Student: The target is the sulfurtransferase TusE homolog from Haemophilus influenzae: MLNINGIEVETDKDGYLLHSQQWNEDAARAIAQLESIELTDAHWEVIYFVRDFYQEYNTSPAIRMLVKAMAEKLGADKGNSRYLQHLFPEGPAKQATKLAGLPKPAKCL

The starting binder is a nanobody: QLQLVESGGGLVQAGGSMRLSCAASRNFIAKYMGWHRQAPGKQRELVAKIEYVSTDYADSVKGRFTISRDNTKNTVYLQMNSLKVEDTAVYYCAAYSIVIGREYWGQGTQVTVSS

In silico complex, binder last:
């Protein structure tokens, strides 16, 4: 359960939102505090990219697909594991998906 | 496919207020969501946008118009206050998906400001 501007938002035991439609930027900021991440413009770029991916393909991207899609659309300097690991130290696909308010990826690979 | 549907337009007197709504057909939050307008004989112009966590406005509407988003309703709003005759135009909702490189546009809603 997250408290976002006085409104409680349900999460599972791992901190994923139960209802992705309740997501907004304040939810992302609350999750980032729990994940010990200081959100920068680079983080927001990935968060919105992951949300865009989900909205077009109806699935959260695994790390391999996230890297590929980001390399194609944002360039190889951002579409690589090193860049993403720096932004999301506990696992790029997992943390970016959680911050984006999306369902847990089918696998954490 | 994503559909954007505008509503809330119509006739209003100068100095009045009106709120436009843009409903998305599914849960959709993009890097860019915004409002454009096209007056008769003029090119379409940006009015207001939400880009990531930032909002931005055309100079001609700054301080009078407010863009906002309600993610629980998949809706983007344009609150228009202190309307002027020169605000008369067809207003279009737009969004952009970077993942597939696609612009989405609504059909437009007419706003007419009478003196």
């Amino acid at each position: 359960m997250l408290n976002i501007n006085g409104i409680e938002v349900e999460t599972d035991k791992d901190g994923y939102l139960l209802h992705s439609q309740q997501w907004n930027e304040d939810a992302a900021r609350a999750i980032a505090q729990l994940e010990s991440i200081e959100l920068t413009d680079a983080h927001w770029e990935v968060i919105y990219f992951v949300r865009d991916f989900y909205q077009e393909y109806n699935t959260s991207p695994a790390i391999r697909m996230l890297v590929k899609a980001m390399a194609e659309k944002l360039g190889a300097d951002k579409g690589n594991s090193r860049y993403l690991q720096h932004l999301f130290p506990e696992g790029p696909a997992k943390q970016a998906t959680k911050l984006a308010g999306l369902p847990k990826p089918a696998k954490c690979l | 496919q994503l559909q954007l549907v505008e509503s809330g337009g119509g006739l209003v007197q100068a100095g009045g207020s009106m709120r436009l709504s843009c409903a998305a057909s599914r849960n959709f939050i993009a890097k860019y969501m915004g409002w454009h307008r096209q007056a008769p004989g003029k090119q379409r112009e940006l009015v207001a946008k939400i880009e990531y966590v930032s909002t931005d406005y055309a100079d001609s509407v700054k301080g009078r118009f407010t863009i906002s988003r309600d993610n629980t309703k998949n809706t983007v709003y344009l609150q228009m206050n202190s309307l002027k005759v020169e605000d008369t135009a067809v207003y279009y909702c737009a969004a952009y998906s970077i993942v597939i490189g696609r612009e989405y546009w609504g059909q437009g809603t007419q706003v007419t400001v009478s003196s």

How does it sit?

Tutor: It lies across a largely helical surface. Numbering each chain sequentially, without an antibody scheme, CDR1 meets target R51 and Q55, CDR2 covers target W44, E45 and Y48, and CDR3 rests on target F49, F53 and Y57 while hydrogen-bonding to D52 and E56. All structures and binding effects here are computed and would need confirming by experiment.

Student: The first step mutates the binder with F28Y/A30L/I98Q. F28 rests on target Q55, A30 grazes Y48 and Q55, and I98 contacts F49 and D52.

Tutor: The combination is predicted to be tolerated, with no gain, so the start remains our baseline, the design to beat. No reliable pose emerges to explain why.

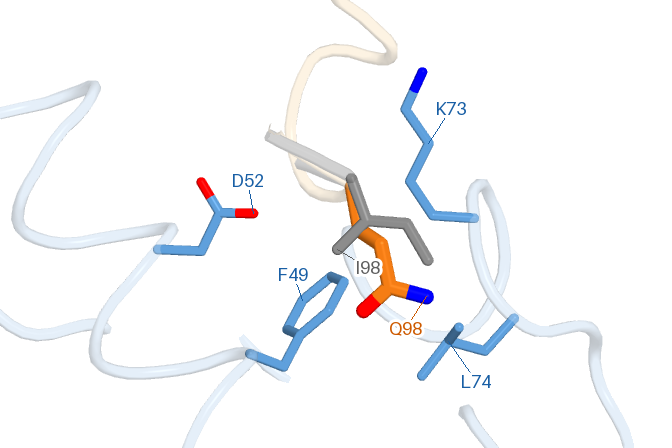
Binder I98Q near target F49 and D52, with the old side chain gray, the new one orange and target residues blue. Dashes in these pictures mark polar contacts in a single prediction; the text goes by what most predictions agree on, which may be fewer bonds.

Student: What about A30H/V53F/S97E? A30 skims target Y48 and Q55, V53 touches E25, and S97 hydrogen-bonds to D52 and E56.

Tutor: The calculation disfavors it. The pose is uncertain; glutamate may repel those target acids, but no mutation is isolated.

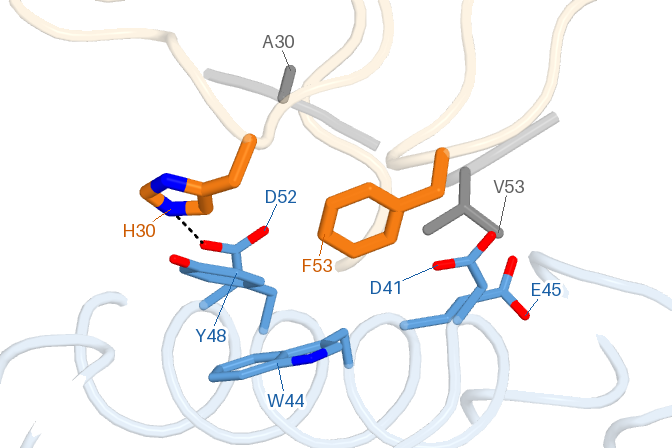
V53F/A30H near target W44, E45 and Y48, with the old binder overlaid on the new pose.

Student: And F28Y/I29V/E103Y? F28 contacts target Q55, I29 lies against W23 and R51 with a backbone bond to Q55, and E103 has no steady partner.

Tutor: This is predicted to be advantageous and becomes the baseline. Y28 and V29 keep their contacts with target Q55, although V29 loses the packing. Binder I98 gains packing against target D52 and L74, while binder Y103 has no lasting contact. The credit belongs to the set.

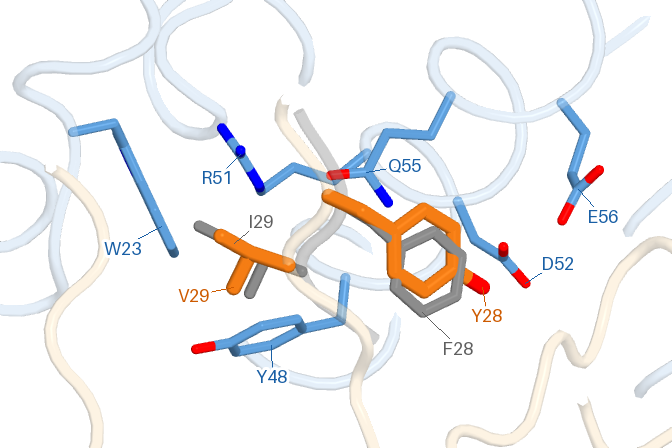
I29V/F28Y near target W23, R51 and Q55.

Student: How does Y28F/V29I/K31Y fare? Y28 and V29 engage target Q55, and K31 leans on target Y48.

Tutor: It is computed to be unfavorable. F28 has no steady contact, I29 moves to target E25 and Y48, and Y31 hydrogen-bonds to target Q55 and E56. CDR1 seems to settle differently, perhaps at a cost, and binder Y52 leaves target W44.

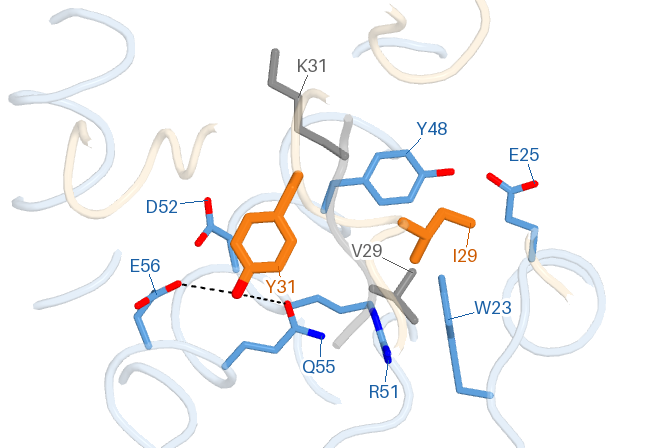
V29I/K31Y near target E25, Y48, Q55 and E56.

Student: What of Y28K alone, replacing the ring against target Q55?

Tutor: That is predicted to be severely damaging. No dependable pose results. Lysine may be a poor substitute for a neutral side chain there, though contacts cannot explain so large an effect.

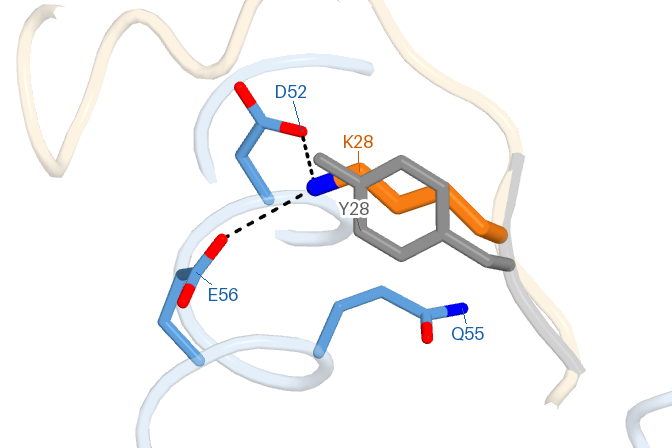
Y28K near target D52, Q55 and E56.

Student: Next is R26Q/S97Y/G101D. R26 bonds to the backbone of target Q55, S97 bonds to D52 and E56, and G101 brushes K73.

Tutor: The calculation strongly disfavors it, and the placement is unresolved. Tyrosine might crowd the space where serine meets the acids, but the other mutations could contribute.

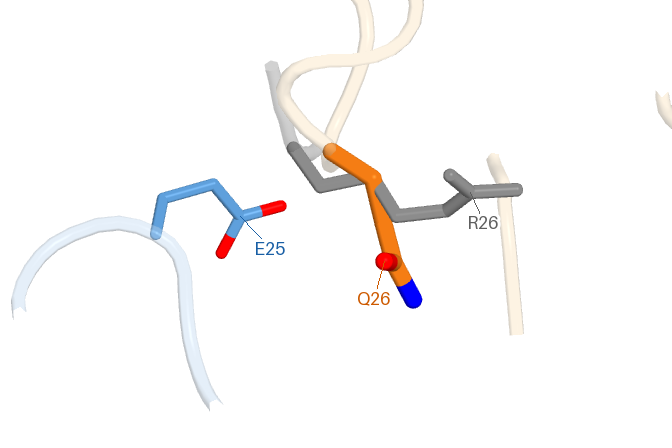
R26Q near target E25, with the old binder overlaid on the new pose.

Student: And I98E? The isoleucine lies against target F49, D52 and L74, and its backbone bonds to D52.

Tutor: It is computed to be unfavorable, with no trustworthy pose. Since neutral glutamine is tolerated in the first combination, the likely trouble is a negative charge beside target D52 and a nonpolar patch.

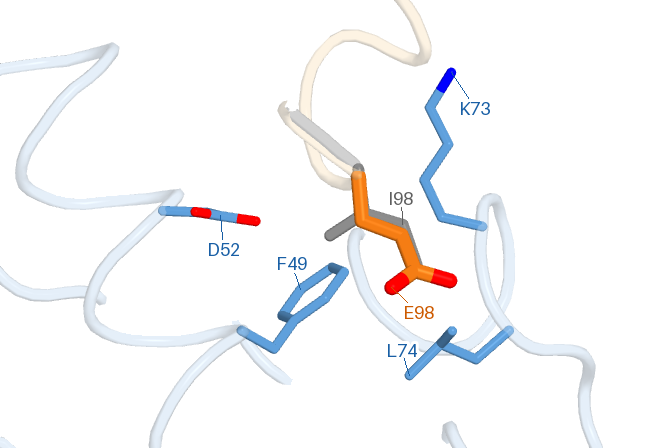
I98E near target F49, D52 and L74.

Student: What happens with I100E, where isoleucine touches target E56 and Y57?

Tutor: The mutation is predicted to be highly damaging. Without a clear pose, I can only infer lost nonpolar contact and repulsion from target E56.

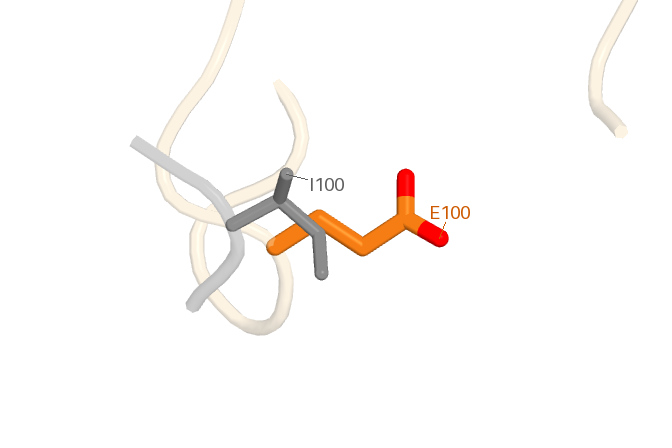
I100E, with the old binder overlaid on the new pose.

Student: How about K31Y alone, changing the lysine that leans on target Y48?

Tutor: It is favored by the calculation and joins the baseline. Y31 packs against target E45 and Y48 and hydrogen-bonds to E45, while binder V29 gains packing against target Y48 and R51. A ring with a hydroxyl plausibly suits this aromatic and acidic pair, outweighing losses such as binder R69's salt bridge to target E25.

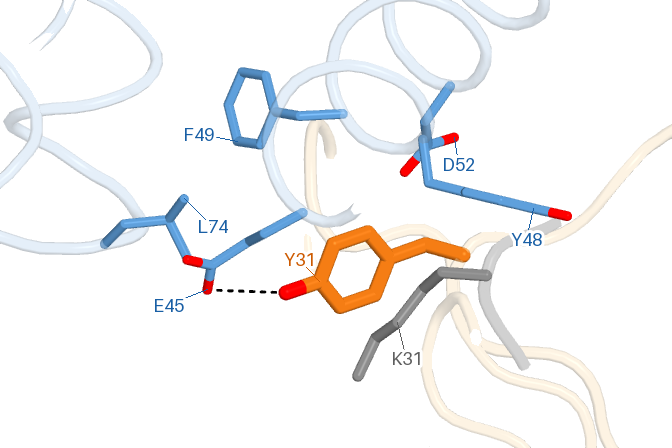
K31Y near target E45 and Y48.

Student: Then Y28T/A30V/Y52K? Y28 touches target Q55, A30 grazes Y48, and Y52 covers W44, E45 and Y48.

Tutor: These are predicted to be tolerated, leaving the baseline unchanged. T28 has no steady partner, V30 makes only glancing contacts, and K52 retains target E45 and Y48. New hydrogen bonds from binder R26 and N27 may offset those lost from V29 and Y31.

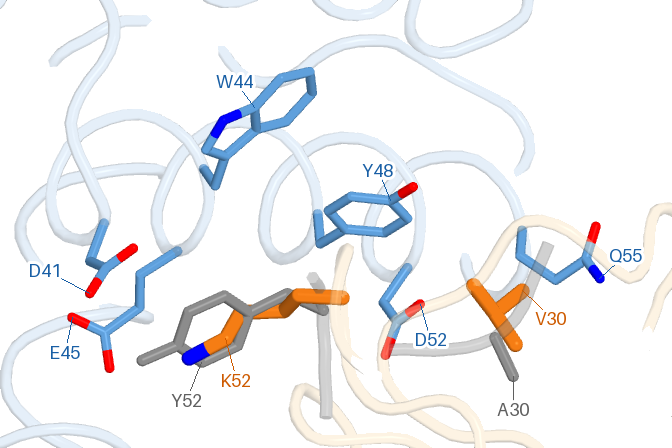
Y52K/A30V near target W44, E45 and Y48.

Student: What about Y28V/V29I/I98F? Y28 meets target Q55, V29 meets Y48, R51 and Q55, and I98 meets F49, D52 and L74.

Tutor: Together they are computed to be very unfavorable. No convincing pose appears. Larger side chains at binder positions 29 and 98 might fit badly, but the causes cannot be separated.

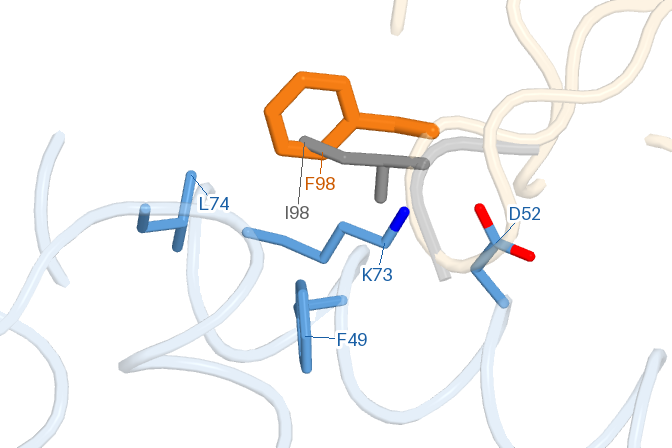
I98F near target F49, K73 and L74.

Student: And V99A? Valine nestles among target F49, D52, F53 and Y57, with a backbone bond to D52.

Tutor: This small change is predicted to be severely damaging. The pose is uncertain, but alanine could still offer the backbone bond, so lost filling of the aromatic pocket is the likely cause.

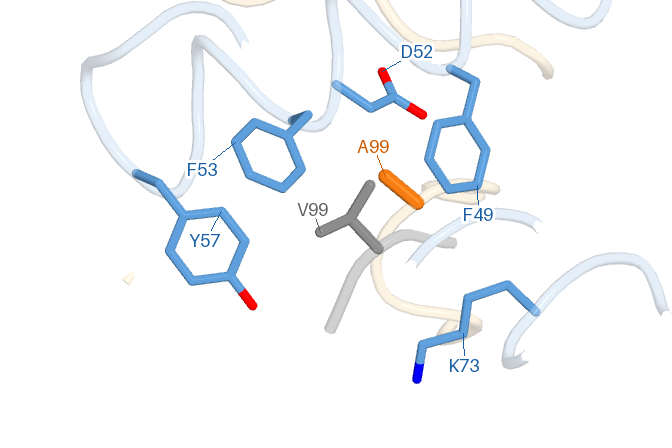
V99A near target F49, F53 and Y57.

Student: What does G101D do alone? The glycine just brushes target K73.

Tutor: It is computed to be slightly favorable and is carried forward. D101 still only grazes target K73. Opposite charges may attract weakly, though no new contact explains the gain.

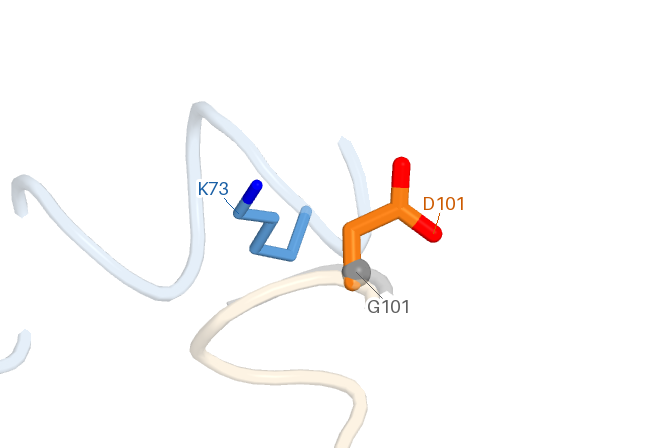
G101D near target K73.

Student: How about Y28F/Y31K/V99A? Y28 rests on target Q55, Y31 engages E45 and Y48, and V99 fills the aromatic pocket.

Tutor: The calculation strongly disfavors this set and gives no reliable pose. That fits the single mutations, since it undoes K31Y and repeats V99A. The role of Y28F is unclear.

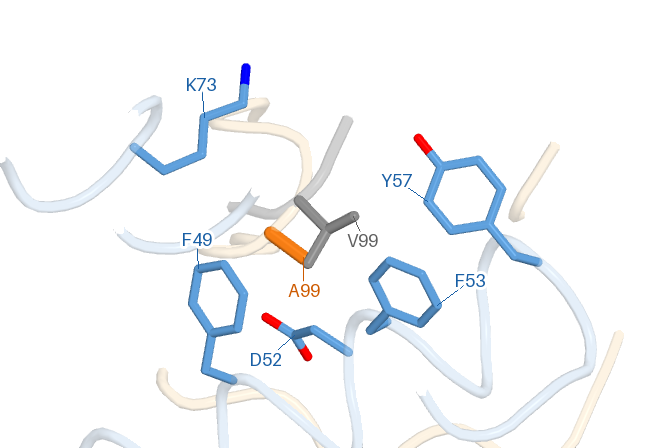
V99A near target F49, D52, F53 and Y57.

Student: And V29N? Valine sits against target Y48 and R51, its backbone bonded to Q55.

Tutor: It is predicted to be damaging. N29 hydrogen-bonds to target R51 but gives up valine's contacts. Binder Y28 also leaves target Q55, and binder Y31 loses its bond to target E45, suggesting that valine helps position the loop.

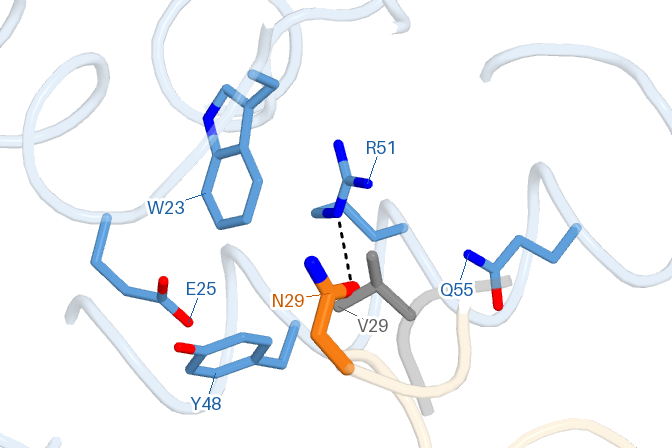
V29N near target Y48, R51 and Q55.

Student: Which design comes out best overall?

Tutor: The one carrying F28Y/I29V/K31Y/G101D/E103Y. It is computed to be far more favorable than the start, with moderate confidence in its interface: QLQLVESGGGLVQAGGSMRLSCAASRNYVAYYMGWHRQAPGKQRELVAKIEYVSTDYADSVKGRFTISRDNTKNTVYLQMNSLKVEDTAVYYCAAYSIVIDRYYWGQGTQVTVSS

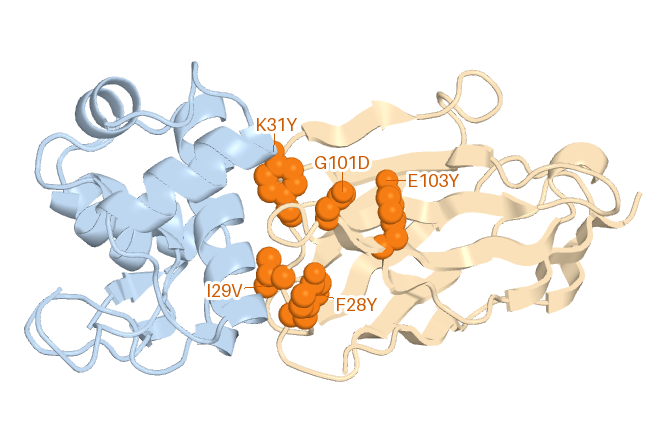
The final complex, with the target pale blue, the binder pale orange and side chains that differ from the start as orange spheres.

Student: So what does this target want from a binder?

Tutor: The predictions favor a CDR3 with a nonpolar center: binder V99 among target F49, F53 and Y57, flanked by binder I98 and I100. Around it, binder S97, Y104 and the loop backbone supply hydrogen bonds to the target's D52 and E56 patch. In CDR1, they favor compact, nonpolar V29 and a tyrosine at 31 facing target E45 and Y48. Binder Y28 and Y52 contribute contacts, although replacing both is tolerated in one combination.

They argue against shrinking binder V99, or placing lysine at 28, asparagine at 29 or glutamate at 98 or 100. The effect of charge appears to be local, since aspartate at binder position 101, near target K73, is slightly favored.